Side-chain requirements of a minibinder for a Bacteroidota plasmid stabilization system protein

The target, a plasmid stabilization system protein from Bacteroidota, has the sequence: MTKKIIWSPDAESDFATILEYLELKWGNRITSRFINKVDDSIELILEDPKIFPLINEEMQIRKSVITKQNTLFYRENEDKIEIVRLFDTRQDPKKLIFEKKE

The starting design, a 75-residue minibinder, has the sequence: MKPFSEYAREFYEENNGRYYVILALADSYSDPEVQEVLREVYEEARRRSGGRIDPVALLIENLRRVREFYERRRQ

Modelled complex:
Amino acid sequence: MTKKIIWSPDAESDFATILEYLELKWGNRITSRFINKVDDSIELILEDPKIFPLINEEMQIRKSVITKQNTLFYRENEDKIEIVRLFDTRQDPKKLIFEKKE
Amino acid sequence: MKPFSEYAREFYEENNGRYYVILALADSYSDPEVQEVLREVYEEARRRSGGRIDPVALLIENLRRVREFYERRRQ
């Protein structure tokens, strides 16, 4: 059964911020390579939603490291995969806040 | 009229199965007004590029326009 991918507003904002930074600072080629890494992670998650380690039991959050600096956080619901954050690990860890499911 | 999700599928195929995230995002947006906004973005990008759209620019613009759409809607 193939699940649908849903991006939270926070994750979309995270993604846009990273892409804009990479494009401005490092250019198109580096940015494209980052997008490909995100693609690869999403495809793995769709094939096996439990492939990456669970890091929050209560909220059922798993993490997929995209680069040394960026980690994708997601959770599996019955009918979907929710991308909850795409976080730059150089930031203050206290800023890593997961929105509760509605 | 064709929704952006169908253009996104064509774009994915044109790029040899790369940039799946663009297709995945397109498929996640069920609001027809969002589909219309992104369709217009795509059509303009295709006109400006002469047919070959930069996937990085498209993704950034899509994310920007969706955020703007929802911010406007919430007011």

The site on the target comprises a strand running from K4 to W7 and helical stretches between E12 and L46. It combines hydrophobic residues, including W7, F15, L19, I35 and I42, with acidic ones, including E12, E20, E23 and D39. The binder approaches it with helices 2 and 4 and neighbouring loops.

All structures and binding outcomes here are computer predictions, with no measurement behind them. Each step makes one mutation in the binder and is compared with the current lead, the best design up to that point.

1. D to A at position 27, in helix 2, is expected to hurt binding. In the starting design, the backbone of binder D27 forms a hydrogen bond with target K4, whereas A27 has no lasting contact with the target. Alanine has the same backbone groups, so the effect is presumably indirect: the negative side chain may help draw the lysine close. D27 is kept.

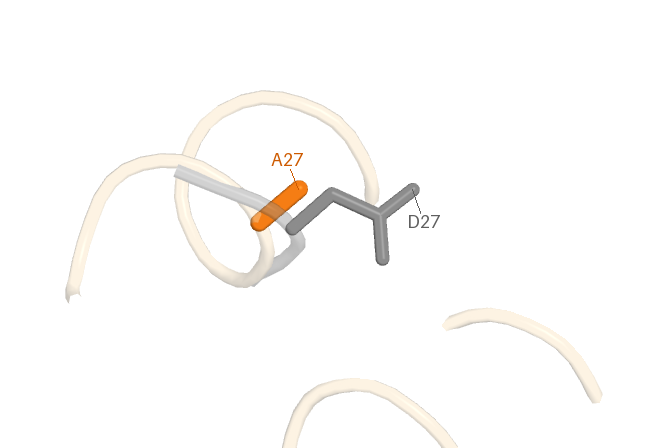
D to A at position 27, with the old side chain in gray and the new one in orange; target residues, blue in the close-ups, are too distant to be drawn here. Throughout, dashed lines are the polar contacts of just the one model drawn; some don't hold up in repeat predictions, and the text doesn't count them.

2. L to A at position 25, in the same helix, should also hurt. Binder L25 rests against the indole ring of target W7, which alanine no longer reaches. Binder V21 also loses its packing with target W7 and D39, although binder Y20, D27 and S28 make new contacts along the target strand. These apparently cannot replace hydrophobic cover for the tryptophan, and L25 stays.

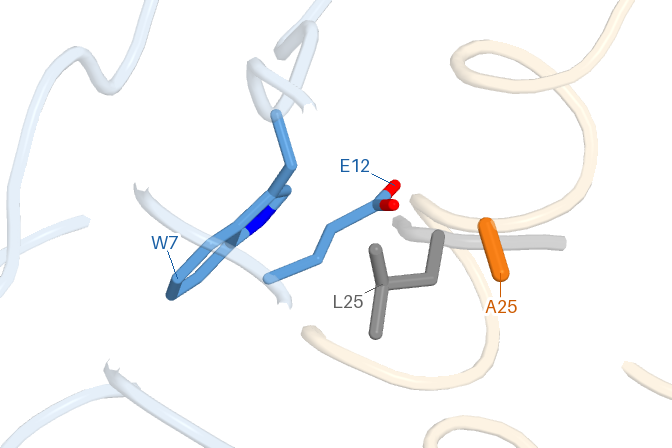
L to A at position 25, with target W7 and E12.

3. In helix 4, R to N at position 67 is predicted to hurt. Binder R67 only grazes target S13 and A16, and the shorter asparagine holds no steady contact. So marginal a contact hardly explains the result, but the positive charge may be useful at a distance, given the acidic residues on this target helix. The starting design remains the current lead.

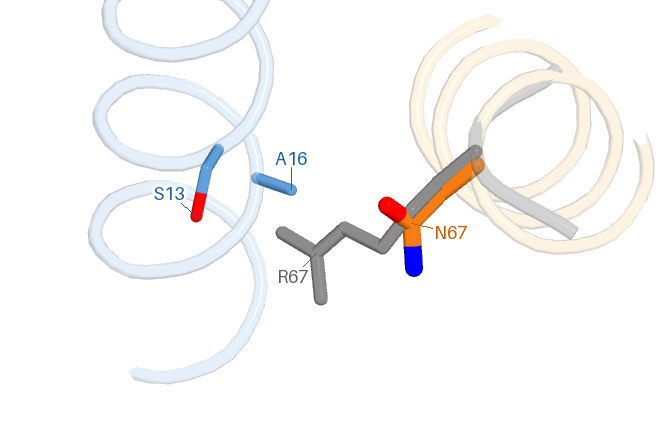
R to N at position 67, with target S13 and A16.

4. A to I at position 24, in helix 2, is expected to help. The alanine just brushes target I5, while the larger, branched isoleucine packs against it. Nearby, binder Y20 gains packing with target D39 and E43, and binder V21 loses its packing with D39. The likely benefit is that a nonpolar side chain fills spare room beside the strand. The I24 design becomes the current lead.

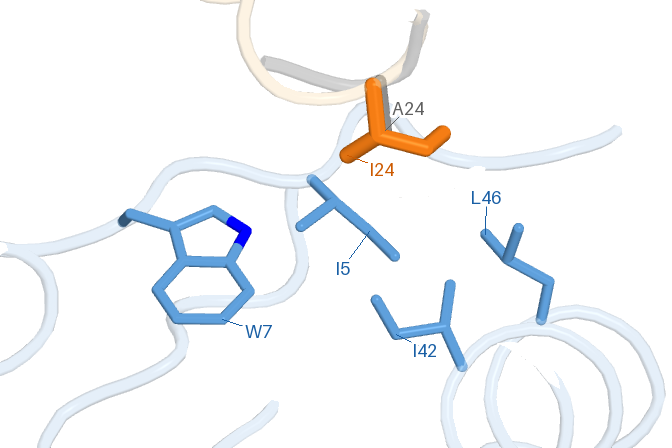
A to I at position 24, with target I5, W7, I42 and L46.

5. I to L at position 60, in helix 4, leaves predicted binding about the same. Both side chains lie against target L19, E20 and E23, and binder R64 adds packing with target E20. This patch seems to accept either branching pattern in a hydrophobic residue of this size. The current lead retains I60.

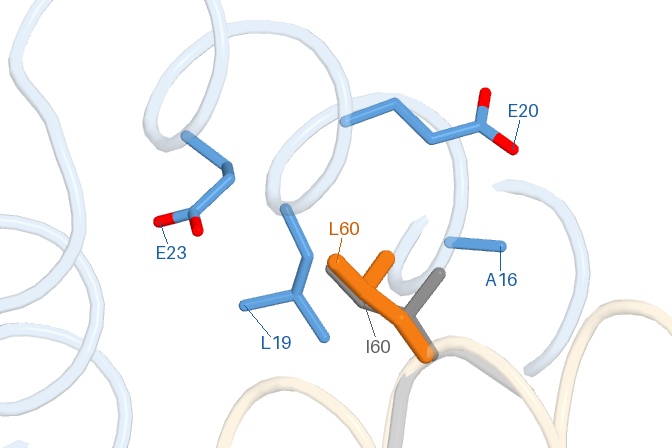
I to L at position 60, with target A16, L19, E20 and E23.

6. One turn further along helix 4, R to E at position 64 is expected to hurt severely. Binder R64 forms a salt bridge with target E20. With glutamate the binder adopts a different pose, in which E64 hydrogen-bonds to target N28 and lies near the like charge of target E23. Reversing the charge probably turns attraction to this acidic helix into repulsion, and R64 is kept.

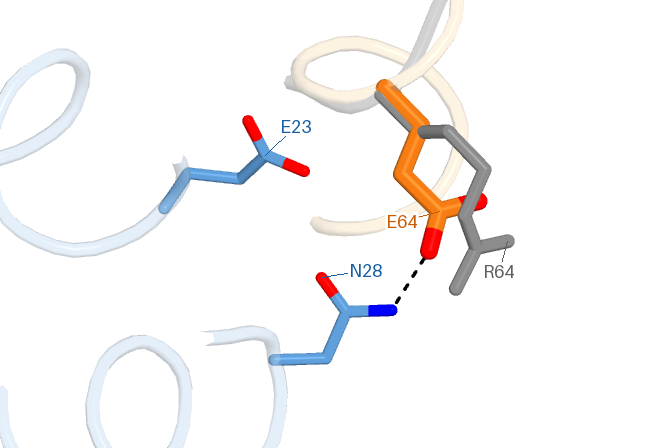
R to E at position 64, with the old binder laid onto the new pose and target E23 and N28 drawn.

7. D to L at position 54, in the loop before helix 4, is predicted to hurt greatly. Binder D54 hydrogen-bonds to target N28, despite sitting close to the negative charge of target E23. The leucine variant cannot be placed on the target with confidence, so its contacts are unknown. Its side chain cannot form that hydrogen bond, which may be part of the cause. The mutation is dropped.

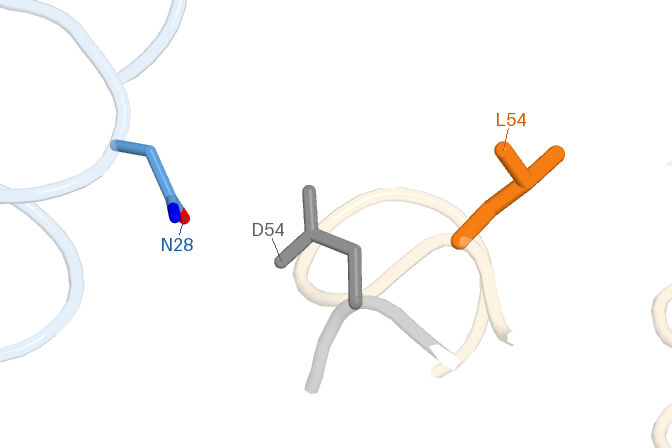
D to L at position 54, with target N28.

8. R to E at position 67 should hurt binding. Where the arginine only skims target S13, the glutamate forms a hydrogen bond with it, and binder R64 gains contacts with target A16 and T17. These additions do not account for a loss. Both asparagine and glutamate remove a positive charge near an acidic surface, which suggests that charge matters more here than direct contact. R67 stays.

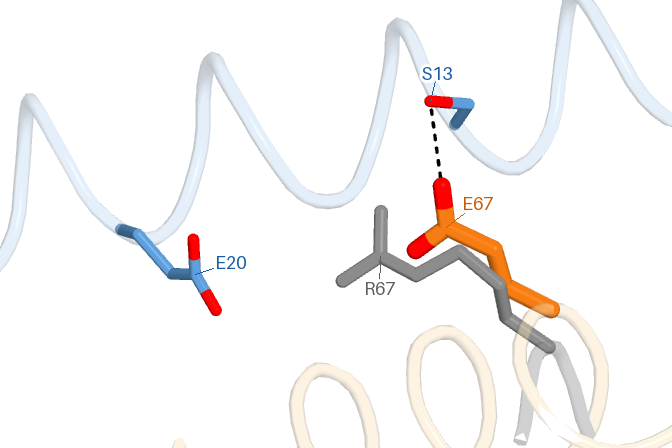
R to E at position 67, with target S13 and E20.

9. At the start of helix 2, Y to L at position 20 is predicted to help. The tyrosine packs against target D39, I42, E43 and L46. Leucine keeps the packing with D39 and E43 and the backbone hydrogen bond to D39, but gives up I42 and L46. The contacts alone do not explain the gain; leucine may fit more easily beside binder I24, or better stabilize the helix. The current lead now carries L20 and I24.

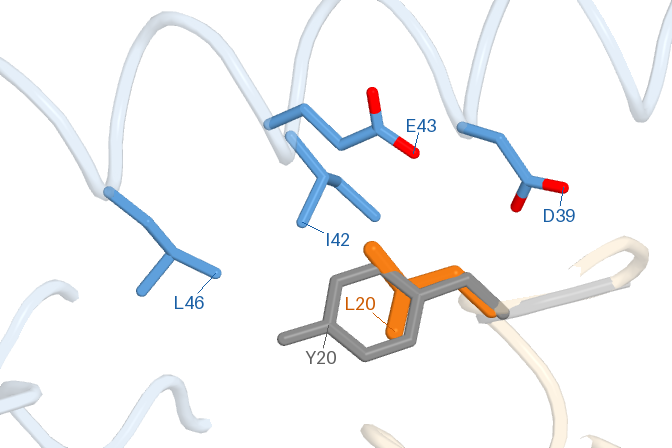
Y to L at position 20, with target D39, I42, E43 and L46.

10. I to A at position 24, which restores the original residue, is expected to hurt substantially. In the current lead, binder I24 touches both I5 and I42 of the target, while alanine reaches only I5. Binder L20 shifts its packing from target D39 to I42, and binder Y19 loses its contacts with target S32 and I35. The loss exceeds the gain in step 4, perhaps because bulk at position 24 matters more once the neighbouring tyrosine is gone. I24 is retained.

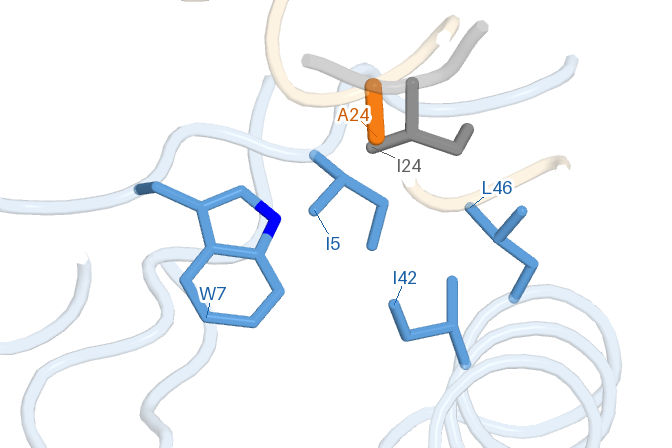
I to A at position 24, with target I5, W7, I42 and L46.

11. V to D at position 56, early in helix 4, should hurt badly. Binder V56 nestles among target N28, T31, S32 and I35. Aspartate still touches S32 and I35 and hydrogen-bonds to S32, but loses N28 and T31, while binder Y19 loses its hold on target S32 and I35. Partly burying a charge is probably costly, and the new hydrogen bond may simply displace an existing one. The current lead is unchanged.

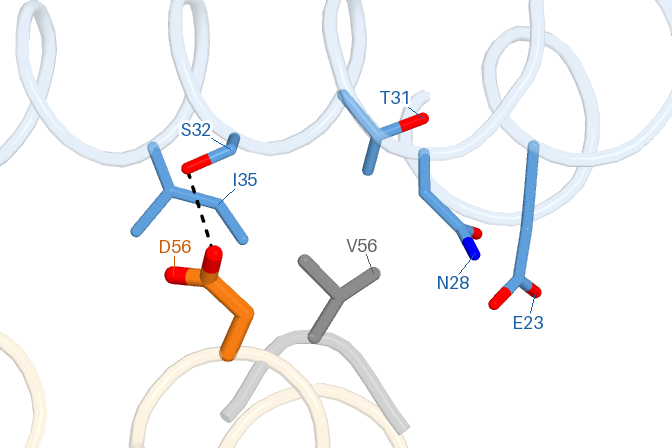
V to D at position 56, with target E23, N28, T31, S32 and I35.

12. D to T at position 54 is predicted to hurt, though less than leucine does. Threonine removes the like charge near target E23, but the hydrogen bond to target N28 gives way to a glancing contact. Taken with step 7, this suggests that the bond outweighs the repulsion, and that a small polar residue is less disruptive in this loop than a larger hydrophobic one. D54 stays.

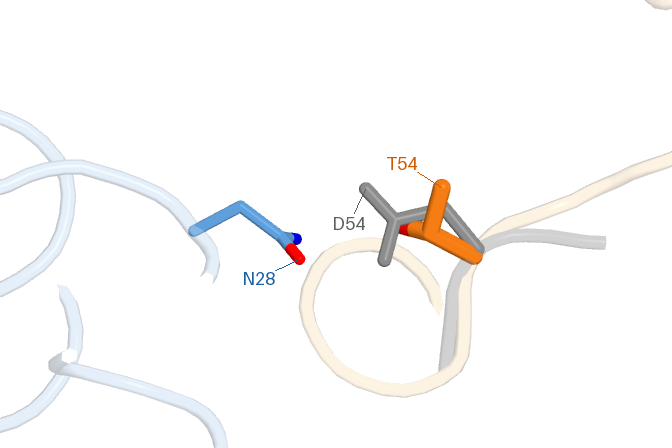
D to T at position 54, with target N28.

13. In helix 4, L to Y at position 63 is expected to hurt a great deal. Tyrosine keeps the leucine's contacts with target E12, F15 and A16 and adds L19. Elsewhere, binder R18 gains a salt bridge with target D40, and binder I24 reaches target I6 and W7. However, binder Y19, V21 and L25 lose their contacts with target S32, I42 and W7, respectively. The ring appears too bulky to fit without unsettling the rest of the interface, and L63 is kept.

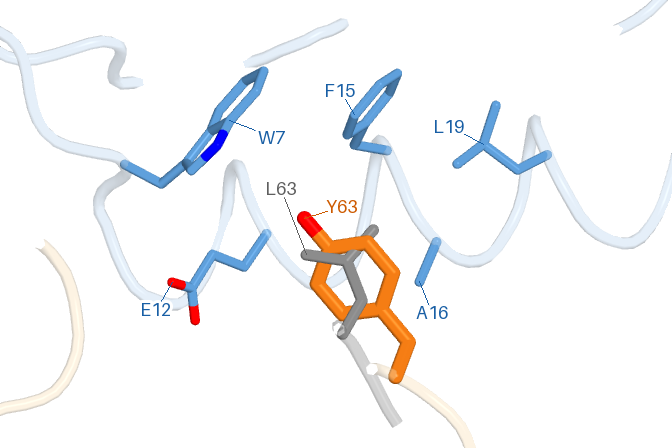
L to Y at position 63, with target W7, E12, F15, A16 and L19.

14. E to R at position 13, in helix 1, makes no appreciable difference to predicted binding. Neither side chain has a persistent contact with the target. Added positive charge therefore seems to offer little at this position away from the interface, even though the site is acidic. The current lead keeps E13.

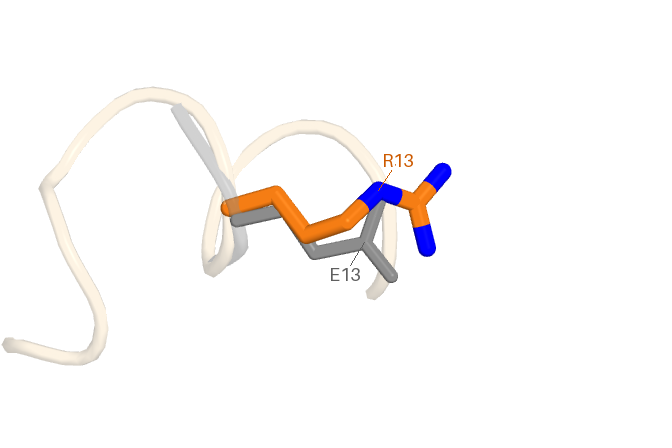
E to R at position 13, with no target residue near enough to be drawn.

15. V to R at position 21, in helix 2, should hurt severely. Binder V21 sits against target W7, F15 and I42. Arginine preserves the contacts with W7 and F15 and the backbone hydrogen bond to target D39, and adds a salt bridge with target E12. It loses I42, however, and binder L25 and L63 both lose their packing with E12. The salt bridge probably cannot repay the cost of fitting a long, charged side chain into a hydrophobic cluster. V21 remains.

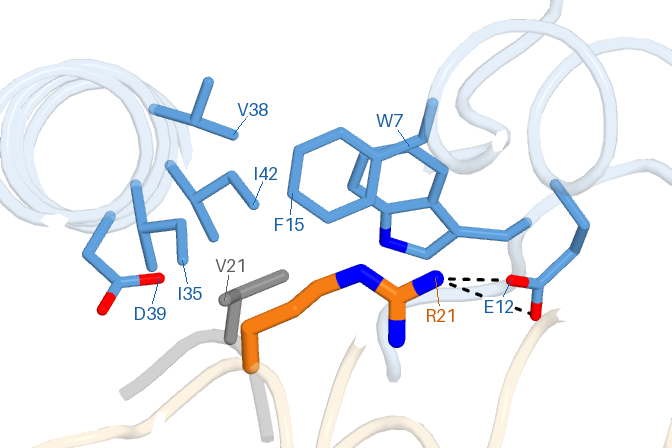
V to R at position 21, with target W7, E12, F15, I35, V38, D39 and I42.

16. V to Q at position 56 is predicted to hurt greatly. Glutamine still packs against target T31 and I35, and exchanges the valine's other packing for hydrogen bonds to target N28 and the backbone of S32. Binder Y19 loses its own bond to S32, and binder L20 shifts its packing from target D39 to I42. Because glutamine is neutral, charge cannot be the only difficulty at this position; polarity or shape probably contributes. The mutation is not carried forward.

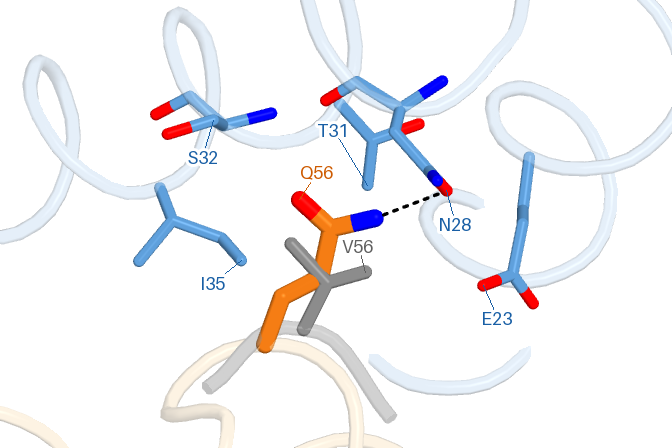
V to Q at position 56, with target E23, N28, T31, S32 and I35.

17. Within helix 4, L to H at position 59 is expected to hurt badly. Binder L59 lies on a hydrophobic patch formed by target F15, L19 and I35. With histidine the binder settles in another orientation, where H59 touches I35 and hydrogen-bonds to target E23. The polar ring is probably a poor match for the patch that leucine covers, and L59 is retained.

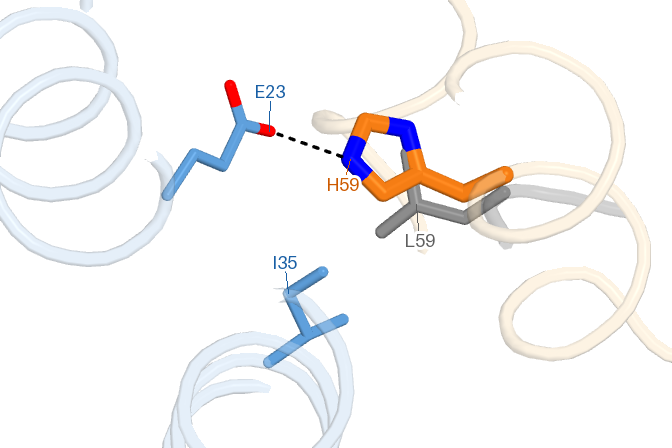
L to H at position 59, with the old binder laid onto the new pose and target E23 and I35 drawn.

18. V to M at position 56 should hurt substantially. Methionine maintains packing with target N28, T31 and I35 but not S32. Binder L20 and L25 lose packing with target D39 and E12, respectively. Binder S28 gains a hydrogen bond to the backbone of target W7, and binder D54 moves away from target E23, without offsetting the loss. Since charged, polar and longer hydrophobic replacements all fare poorly, the compact, branched shape of valine is probably what suits this position. V56 stays.

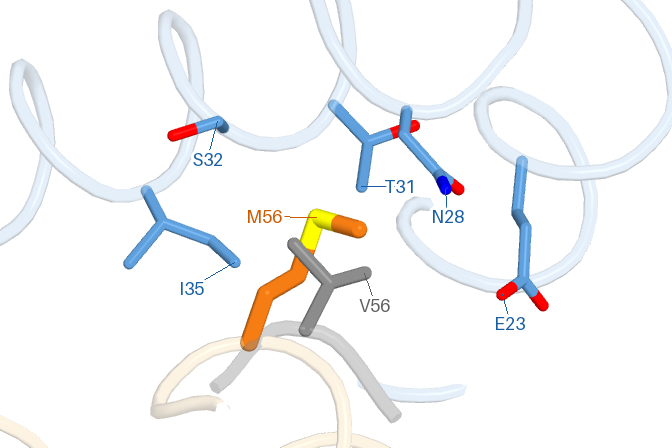
V to M at position 56, with target E23, N28, T31, S32 and I35.

The best design overall is the one reached in step 9, which combines A to I at position 24 with Y to L at position 20. It is predicted to bind far better than the starting design, and its interface is modelled with confidence.

Its sequence is: MKPFSEYAREFYEENNGRYLVILILADSYSDPEVQEVLREVYEEARRRSGGRIDPVALLIENLRRVREFYERRRQ

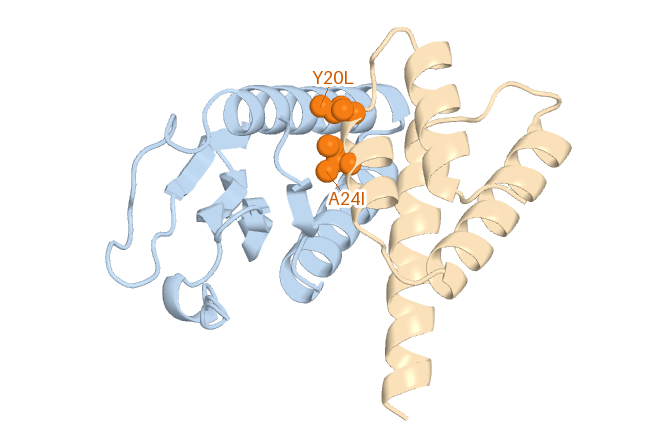
The whole final complex, with the target in pale blue, the binder in pale orange and the mutated side chains, L20 and I24, as orange spheres.

Against this target, the predictions favor a hydrophobic interface built from closely sized aliphatic side chains. On binder helix 2, they favor leucine over tyrosine at position 20, valine at 21 against target W7, F15 and I42, isoleucine at 24 between target I5 and I42, and leucine at 25 over target W7. On helix 4, they favor a compact valine at 56 and leucines at 59 and 63 around target F15, while position 60 accepts isoleucine or leucine.

Around this core, the predictions favor aspartate at binder position 54 to bond with target N28, aspartate at 27 near target K4, and arginines at 64 and 67 facing the acidic target helix, where they pair with E20 and S13. The hydrogen bond from binder Y19 to target S32 also seems worth preserving, since several much poorer variants lose it, although Y19 itself is never mutated. The changes to avoid are shrinking positions 24 or 25 to alanine, placing polar or bulkier residues at 21, 56, 59 or 63, and giving up the positive charge at 64 or 67. A new hydrogen bond or salt bridge is not expected to help when it comes at the expense of the core's fit.